Mutating a minibinder against a bacterial TfoX domain protein

The starting design was a helical minibinder of 75 residues, modelled with its first two helices lying against a bacterial TfoX N-terminal domain-containing protein.

Target sequence: MNGFVDHLRDLFGLLGPIRARSMFGGHGLYHDGRMIALAMGEGVYLKTDEETRPAFAAAGCRPFEYAGKALSYWSVPAAAMDDPQAMLPWARLAHAAALRKARTPRRRPRGDRPPGRR

Starting design: MSILDQMEFFIEIAQEEGLTPKEQQSFLRELVLYRTGDKKVAKIAENAARAYLENGDGQALEDAAKEIQKVLDAQ

The predicted pose of the binder on its target:
């Protein structure tokens, strides 16, 4: 029984299909083959970038933090956790940020054997 | 996802997020510790991440992934 994951699938349902994959310590949530959210511990954090992050900050959302650093995954307003309509604009921002990610050059993508790349 | 896939994916995420190489190593160690409850294999994962990041040693990650799988299988 994975009620929390089922809840997340419902919340993101208006964006489209979500695949949840168990990972160390939580779940990654994927739409269209790209990770758009992390479910870690007690929270759900959506992918952001420089373009979308001000909207999250203005709404009072907080970043997931590690080692004193604010990561690009940010919480959602409380209303979005109960209502797929309220989640949809945030989920769209996360999807857009995920799509833009590919433009950033990597030092070495390890393209010889990156698992799950294709 | 295989254990190796998960290790590589989280290292890539940590790099994209701007974590230092040492923070990337610690991040993976903590994730493995949460998953397994085993400090020894979590340290093995941290050492493998260091070898991978410093020397490009992908085999080190593969070997660590096998050790993690052994611990999980024993539970």
């Amino acid at each position: 029984m994975n009620g929390f994951v089922d809840h997340l699938r419902d919340l993101f349902g208006l964006l489209g299909p979500i695949r949840a994959r168990s990972m160390f310590g939580g779940h990654g949530l994927y739409h269209d083959g790209r990770m758009i959210a992390l479910a870690m511990g007690e929270g759900v954090y959506l992918k952001t970038d420089e373009e979308t992050r001000p909207a999250f900050a203005a709404a009072g959302c907080r970043p997931f933090e590690y080692a004193g650093k604010a990561l690009s995954y940010w919480s959602v307003p409380a209303a979005a956790m109960d209502d797929p309509q309220a989640m949809l604009p945030w989920a769209r921002l996360a999807h857009a940020a995920a799509l833009r990610k590919a433009r950033t050059p990597r030092r070495r993508p390890r393209g010889d054997r990156p698992p799950g790349r294709r | 996802m295989s254990i190796l896939d998960q290790m590589e994916f989280f290292i890539e995420i940590a790099q994209e997020e701007g974590l230092t190489p040492k923070e990337q190593q610690s991040f993976l160690r903590e994730l493995v510790l949460y998953r397994t409850g085993d400090k020894k294999v979590a340290k093995i994962a941290e050492n493998a991440a260091r070898a991978y990041l410093e020397n490009g040693d992908g085999q080190a990650l593969e070997d660590a992934a096998k050790e993690i799988q052994k611990v999980l299988d024993a539970q």

Target F24, in a loop, was surrounded by binder I3, Q6, M7 and F10 from helix 1 and L31, V32 and R35 from helix 2. Binder F9 and I13 rested on the target's strands around M35. Polar contacts joined binder E16 to target K101, binder E17 to target S72, binder E23 to target K69, and helix 2 to target Y66. All structures here were computed, and each outcome came from comparing predicted interfaces rather than from measurement. Every variant was built on the best binder so far, called the working design.

1. The mutation E17→D shortened a helix 1 glutamate that touched target L71 and hydrogen-bonded to the backbone and side chain of target S72. Predicted binding was about the same, and the starting design was retained. Aspartate preserved those contacts, which suggests that the shorter acid had enough reach.

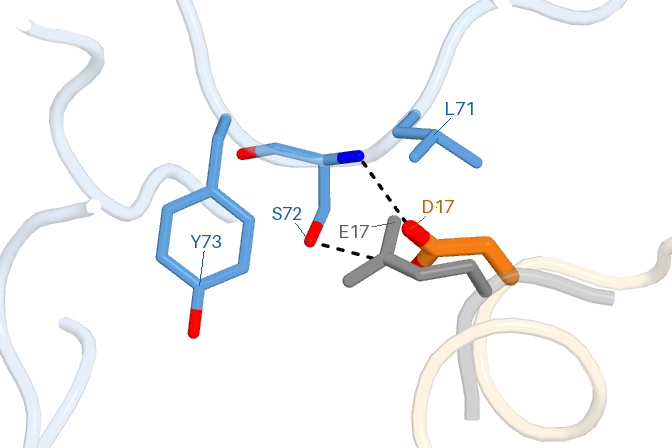
E17→D near target L71, S72 and Y73, with the old side chain in gray, the new one in orange and target residues in blue. Throughout, dashed lines are the polar contacts of just the one model drawn; some don't hold up in repeat predictions, and the text doesn't count them.

2. At the binder's N-terminus, M1→Q replaced a methionine lying against R21 on a target strand. This variant was a far better predicted binder and became the working design. Glutamine still met R21, but also touched target S22 and hydrogen-bonded to its backbone. The pose shifted, bringing binder Q6, F9 and E23 against target S22, G28 and Y66, respectively, while binder S26 lost its backbone hydrogen bond to Y66. An amide can pair with exposed backbone as methionine cannot, so it may have anchored this end of the binder.

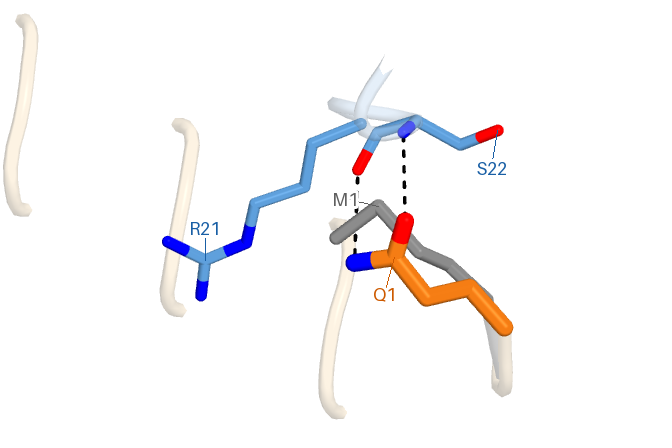
M1→Q beside target R21 and S22, with the old binder laid onto the new pose.

3. In helix 4, G58→Y put a large aromatic ring where glycine had made no consistent contact with the target. The prediction hardly moved, and glycine stayed. Tyrosine found no lasting partner either, probably because the position lay outside the interface.

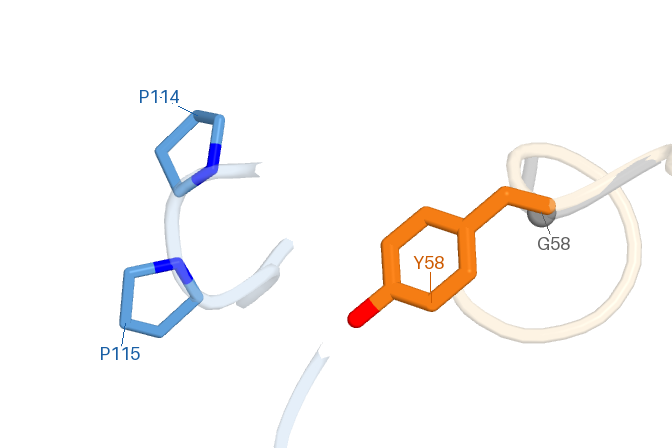
G58→Y shown with target P114 and P115.

4. E16→D trimmed the helix 1 glutamate that formed a salt bridge with K101 in a target helix. The result was a much poorer predicted binder and was set aside. Aspartate paired with target R106 instead, and binder F10 lost contact with target M23. Since the charge was unchanged, the likely issue was reach: an acid shorter by one methylene may not span the gap to K101.

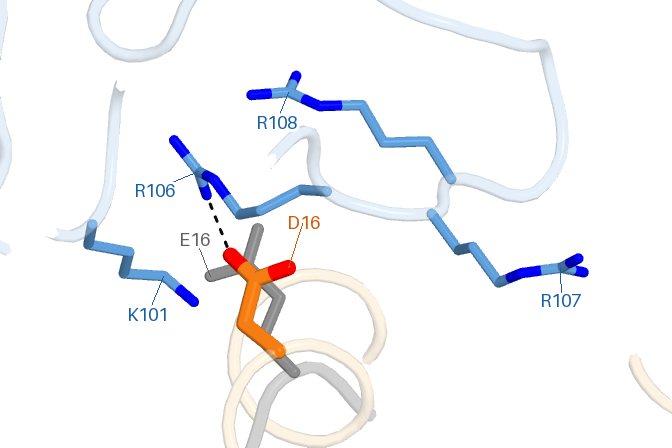
E16→D with target K101, R106, R107 and R108.

5. V32→E introduced an acid into helix 2, where valine had leaned on target F24. This was a far poorer predicted binder, so valine remained. The variant could not be placed reliably on the target, leaving no new contacts to interpret. A plausible cause was the cost of stripping water from a carboxylate to bury it beside an aromatic ring.

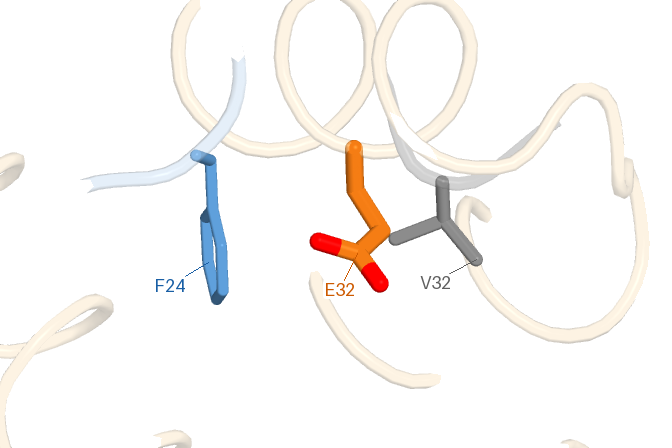
V32→E shown with target F24.

6. Q6→V and E17→I together made helix 1 more hydrophobic. Binder Q6 had lain along target S22, M23 and F24, with a backbone hydrogen bond to F24. Binder E17 by now had a salt bridge to target K47, alongside its S72 hydrogen bonds and contacts with L71 and Y73. The pair gave a poorer predicted binder and was dropped. V6 touched only target M23 and F24, while I17 met target L38, F64, L71 and Y73, and binder E16 took over the K47 bridge. The added packing apparently did not repay the lost hydrogen bonds, though neither mutation could be blamed alone.

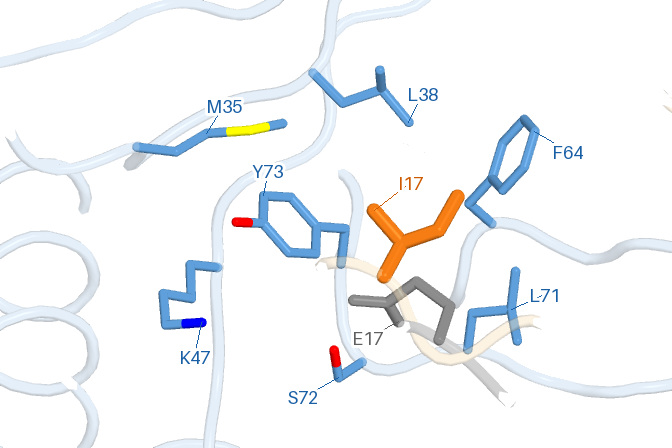
E17→I among target L38, K47, F64, L71, S72 and Y73.

7. E62→L exchanged a helix 4 glutamate, which had no regular target partner, for a hydrophobic residue. The variant was comparable to the working design and was not adopted. Leucine also stayed clear of the target, so it presumably had nothing there to bury itself against.

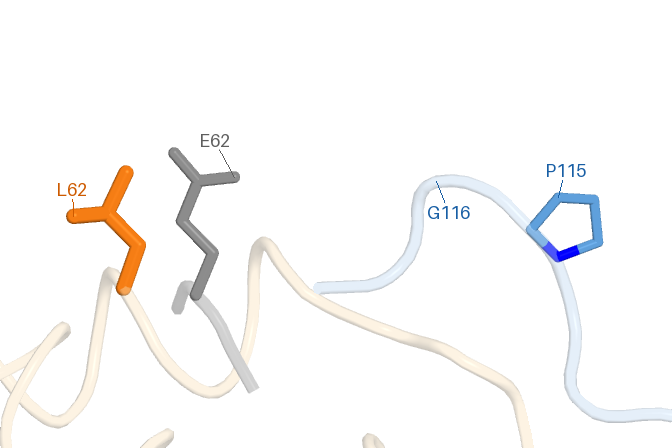
E62→L shown with target P115 and G116.

8. Q6→D changed the glutamine that ran along target S22 to F24, and L19→Y enlarged a binder loop residue resting on target K69. Together they made a much poorer predicted binder, and neither was kept. D6 formed a salt bridge with target R21 and still touched F24, but lost the backbone hydrogen bond. Y19 reached target K69 and L71. The pose moved, and binder F9 came away from target R21, G28 and Y30. That loss may have outweighed the new bridge, whichever mutation caused it.

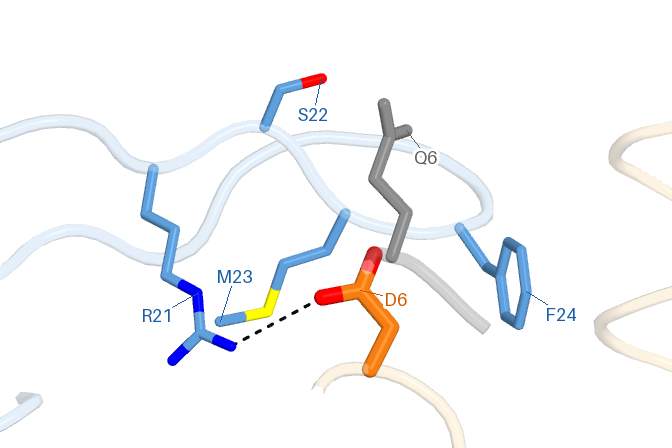
Q6→D beside target R21, S22, M23 and F24.

9. E12→W placed a bulky ring in helix 1, where glutamate had only grazed target R21. A poorer predicted binder resulted, and E12 stayed. Tryptophan merely brushed target R108, so the contacts did not explain the decline. Removing a negative charge near target arginines was one possible cause.

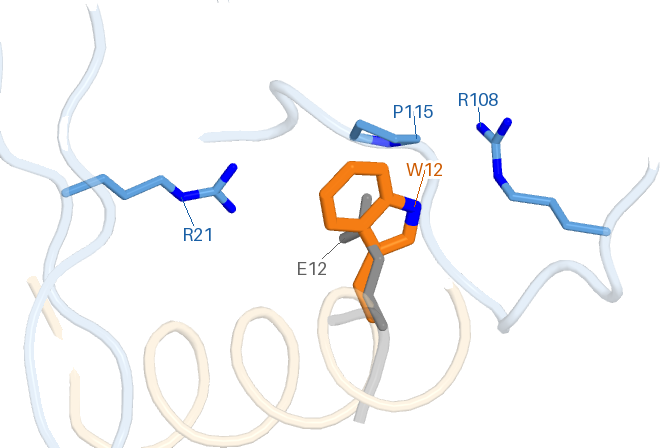
E12→W with target R21, R108 and P115.

10. E23→K reversed the charge of a helix 2 residue that lay against target Y66, A67 and K69 and formed a salt bridge with K69. The variant was a far poorer predicted binder and was discarded. Lysine held no persistent contact, and the backbone of binder G18 also lost its hydrogen bond to K69. Repulsion between the two lysines probably loosened the hold on this target loop.

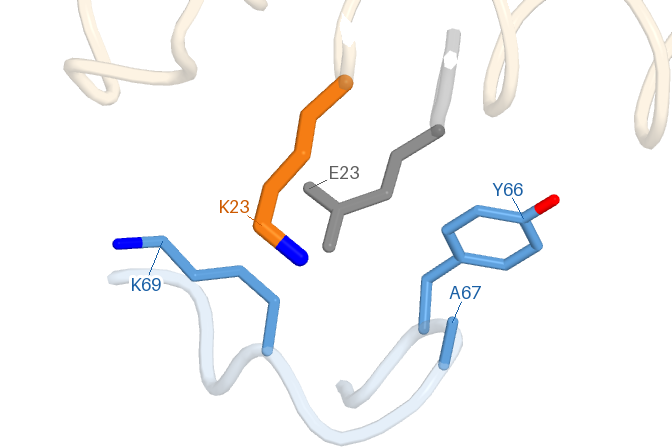
E23→K beside target Y66, A67 and K69.

11. E62→M substituted a flexible, nonpolar side chain for the helix 4 glutamate that sat away from the target. Predicted binding was essentially unchanged, as was the working design. Like leucine, methionine did not engage the target, consistent with this position contributing little to the interface.

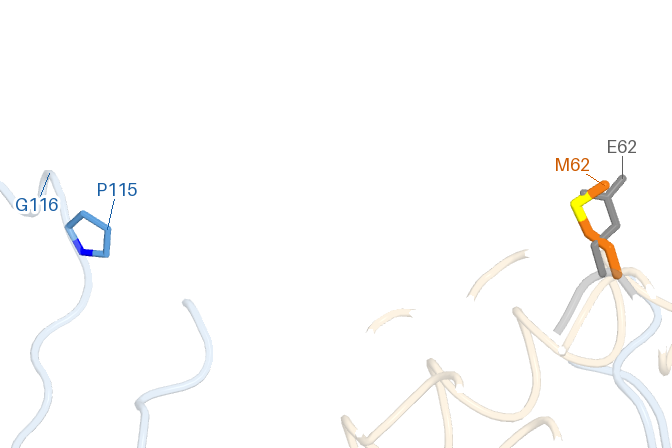
E62→M shown with target P115 and G116.

12. E17→Q neutralized the acid that bonded to target K47 and S72, while L31→R added a charge where helix 2 met target F24 and G25. This combination was a poorer predicted binder and was not carried forward. Q17 kept the S72 hydrogen bonds without the salt bridge. R31 touched target F24 and M40 and hydrogen-bonded to the F24 backbone, and binder E23 slipped off target Y66. Placing arginine among hydrophobic groups may have been costly, but the two mutations were not tested apart.

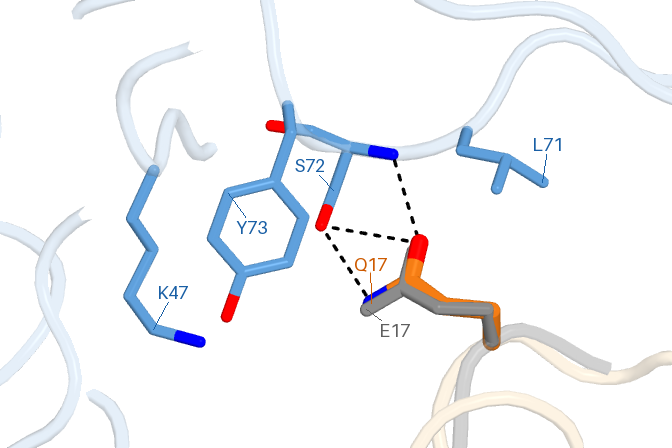
E17→Q among target K47, L71, S72 and Y73.

13. I13→V and I68→V each removed a methyl group, the first from helix 1 against target M23 and M35, the second from helix 4 against target F24. The variant was neither a better nor a poorer predicted binder, and both isoleucines stayed. The valines reached the same partners, suggesting that the missing atoms had added little.

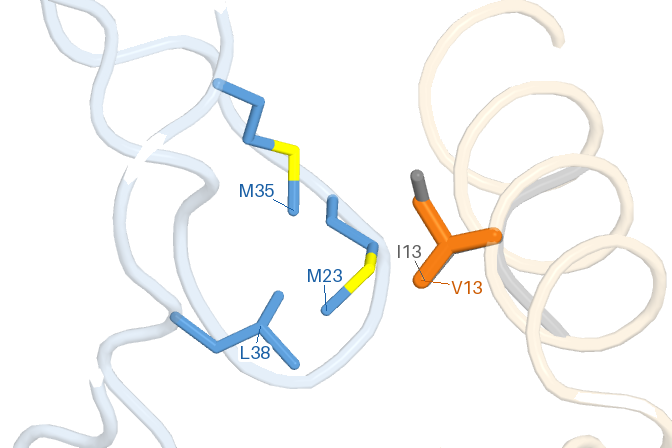
I13→V near target M23, M35 and L38.

14. L19→W altered the loop between helices 1 and 2, where leucine touched target K69. It produced a much poorer predicted binder and was rejected. Tryptophan added a contact with target L71, but the binder shifted. Its F10 left target M23, its E23 left target Y66, and its G18 lost the hydrogen bond to K69. The ring seemed too large to fit without disturbing the surrounding interface.

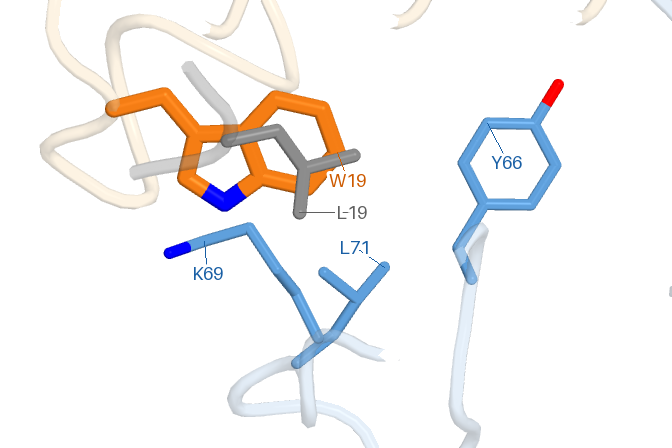
L19→W beside target Y66, K69 and L71.

15. I3→P and F10→V changed two helix 1 residues, which had touched target F24 and M23, respectively. The variant was a better predicted binder, and both mutations joined M1→Q in the working design. Each new residue kept the same partner. Binder S26 gained a hydrogen bond to target Y66, although some packing disappeared, including that of binder L31 on target F24. Proline is often well tolerated at the start of a helix, and the smaller valine may have let the binder settle differently, but neither could be credited separately.

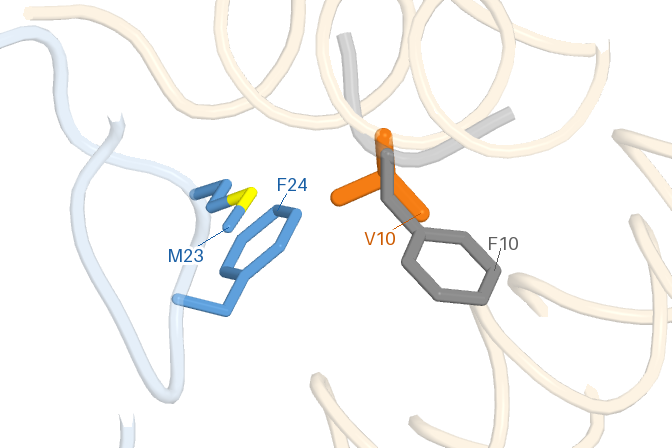
F10→V beside target M23 and F24.

16. D5→E lengthened a helix 1 acid that had been in marginal contact with target R21. The prediction stayed about level, so aspartate was retained. Glutamate had no stable target contact, which suggests that the glancing approach to R21 had mattered little.

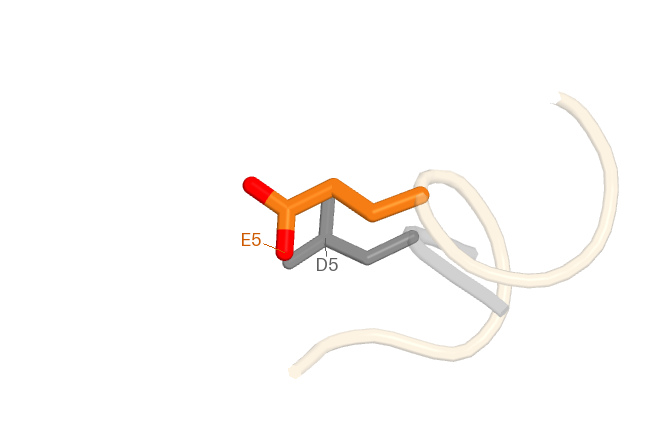
D5→E on the binder, with no target residue close enough to be drawn.

17. I13→F put an aromatic ring where helix 1 rested on target M23 and M35. This gave a better predicted binder, which became the working design. Phenylalanine kept both methionines and extended to target L38, L71 and Y73, while binder L31 gained target M40. The ring probably filled a hydrophobic hollow that isoleucine and valine had left partly empty. The gain came even though binder E17 lost its salt bridge to target K47 and binder Q6 parted from target M23.

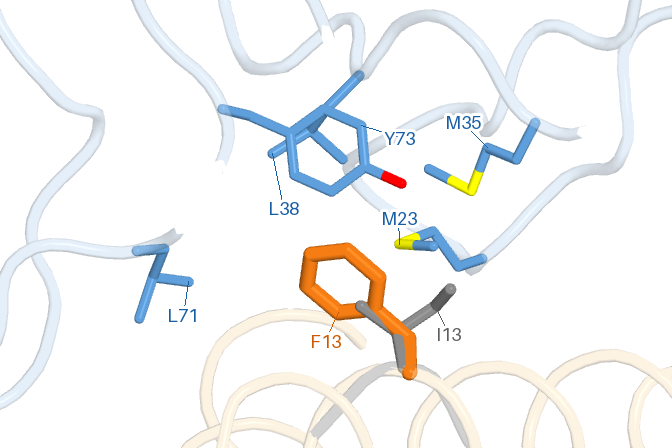
I13→F among target M23, M35, L38, L71 and Y73.

18. L19→Y and E23→F set two aromatic rings against the same target loop. Binder L19 had by now moved onto target Y66, and binder E23 touched target A67 and paired with K69. The variant was a far poorer predicted binder and was not kept. Y19 met target K69 and L71, whereas F23 only skimmed Y66. Binder E30 lost its hydrogen bond to Y66, and binder F27 and L31 left target F64 and G25. Both crowding at 19 and loss of the salt bridge at 23 would fit the earlier variants, though their shares were unresolved.

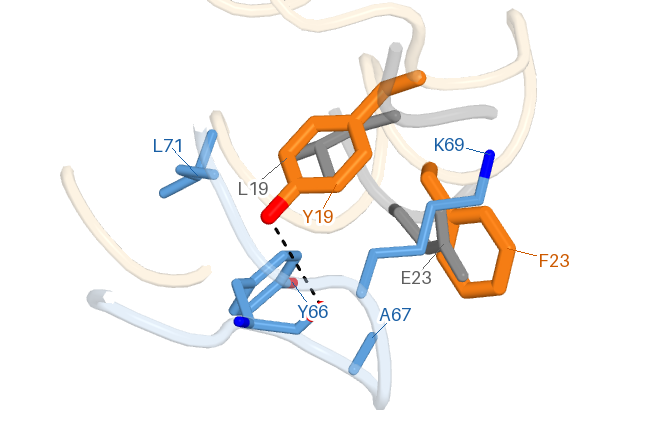
L19→Y and E23→F with target Y66, A67, K69 and L71.

The best design overall was variant 17, carrying M1→Q, I3→P, F10→V and I13→F. It was a far better predicted binder than the starting design, and its interface was modelled with confidence.

Final design: QSPLDQMEFVIEFAQEEGLTPKEQQSFLRELVLYRTGDKKVAKIAENAARAYLENGDGQALEDAAKEIQKVLDAQ

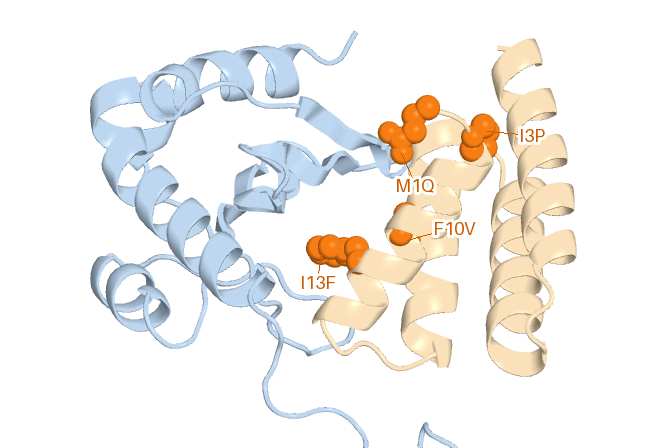
The final complex, with the target in pale blue, the binder in pale orange and side chains that differ from the start as orange spheres.

The predictions favored a binder that enclosed target F24 in largely nonpolar packing, supplied by binder P3, Q6, M7, L28, V32, R35 and I68. They also favored aromatic rings over the target's strands around M23 and M35, where binder F9 packed broadly and phenylalanine outdid isoleucine at 13. At binder position 1 they preferred glutamine, able to hydrogen-bond to the backbone of target S22. Proline at 3 and valine at 10 were supported only as a pair.

Around that hydrophobic center, the predictions favored acids facing the target's lysines: glutamate at binder 16 for K101, where length appeared to matter, and glutamate at binder 23 for K69. Either acid served at binder 17 to hydrogen-bond with target S72, and binder S26, F27 and E30 held target Y66. The changes to avoid were an acid at binder 32, a shorter acid at 16, a positive charge at 23, a large ring at 19 and tryptophan at 12. Replacements of binder Q6 and L31 also fared poorly, though only tested alongside other mutations, while those tried at 5, 58 and 62 made little difference to predicted binding.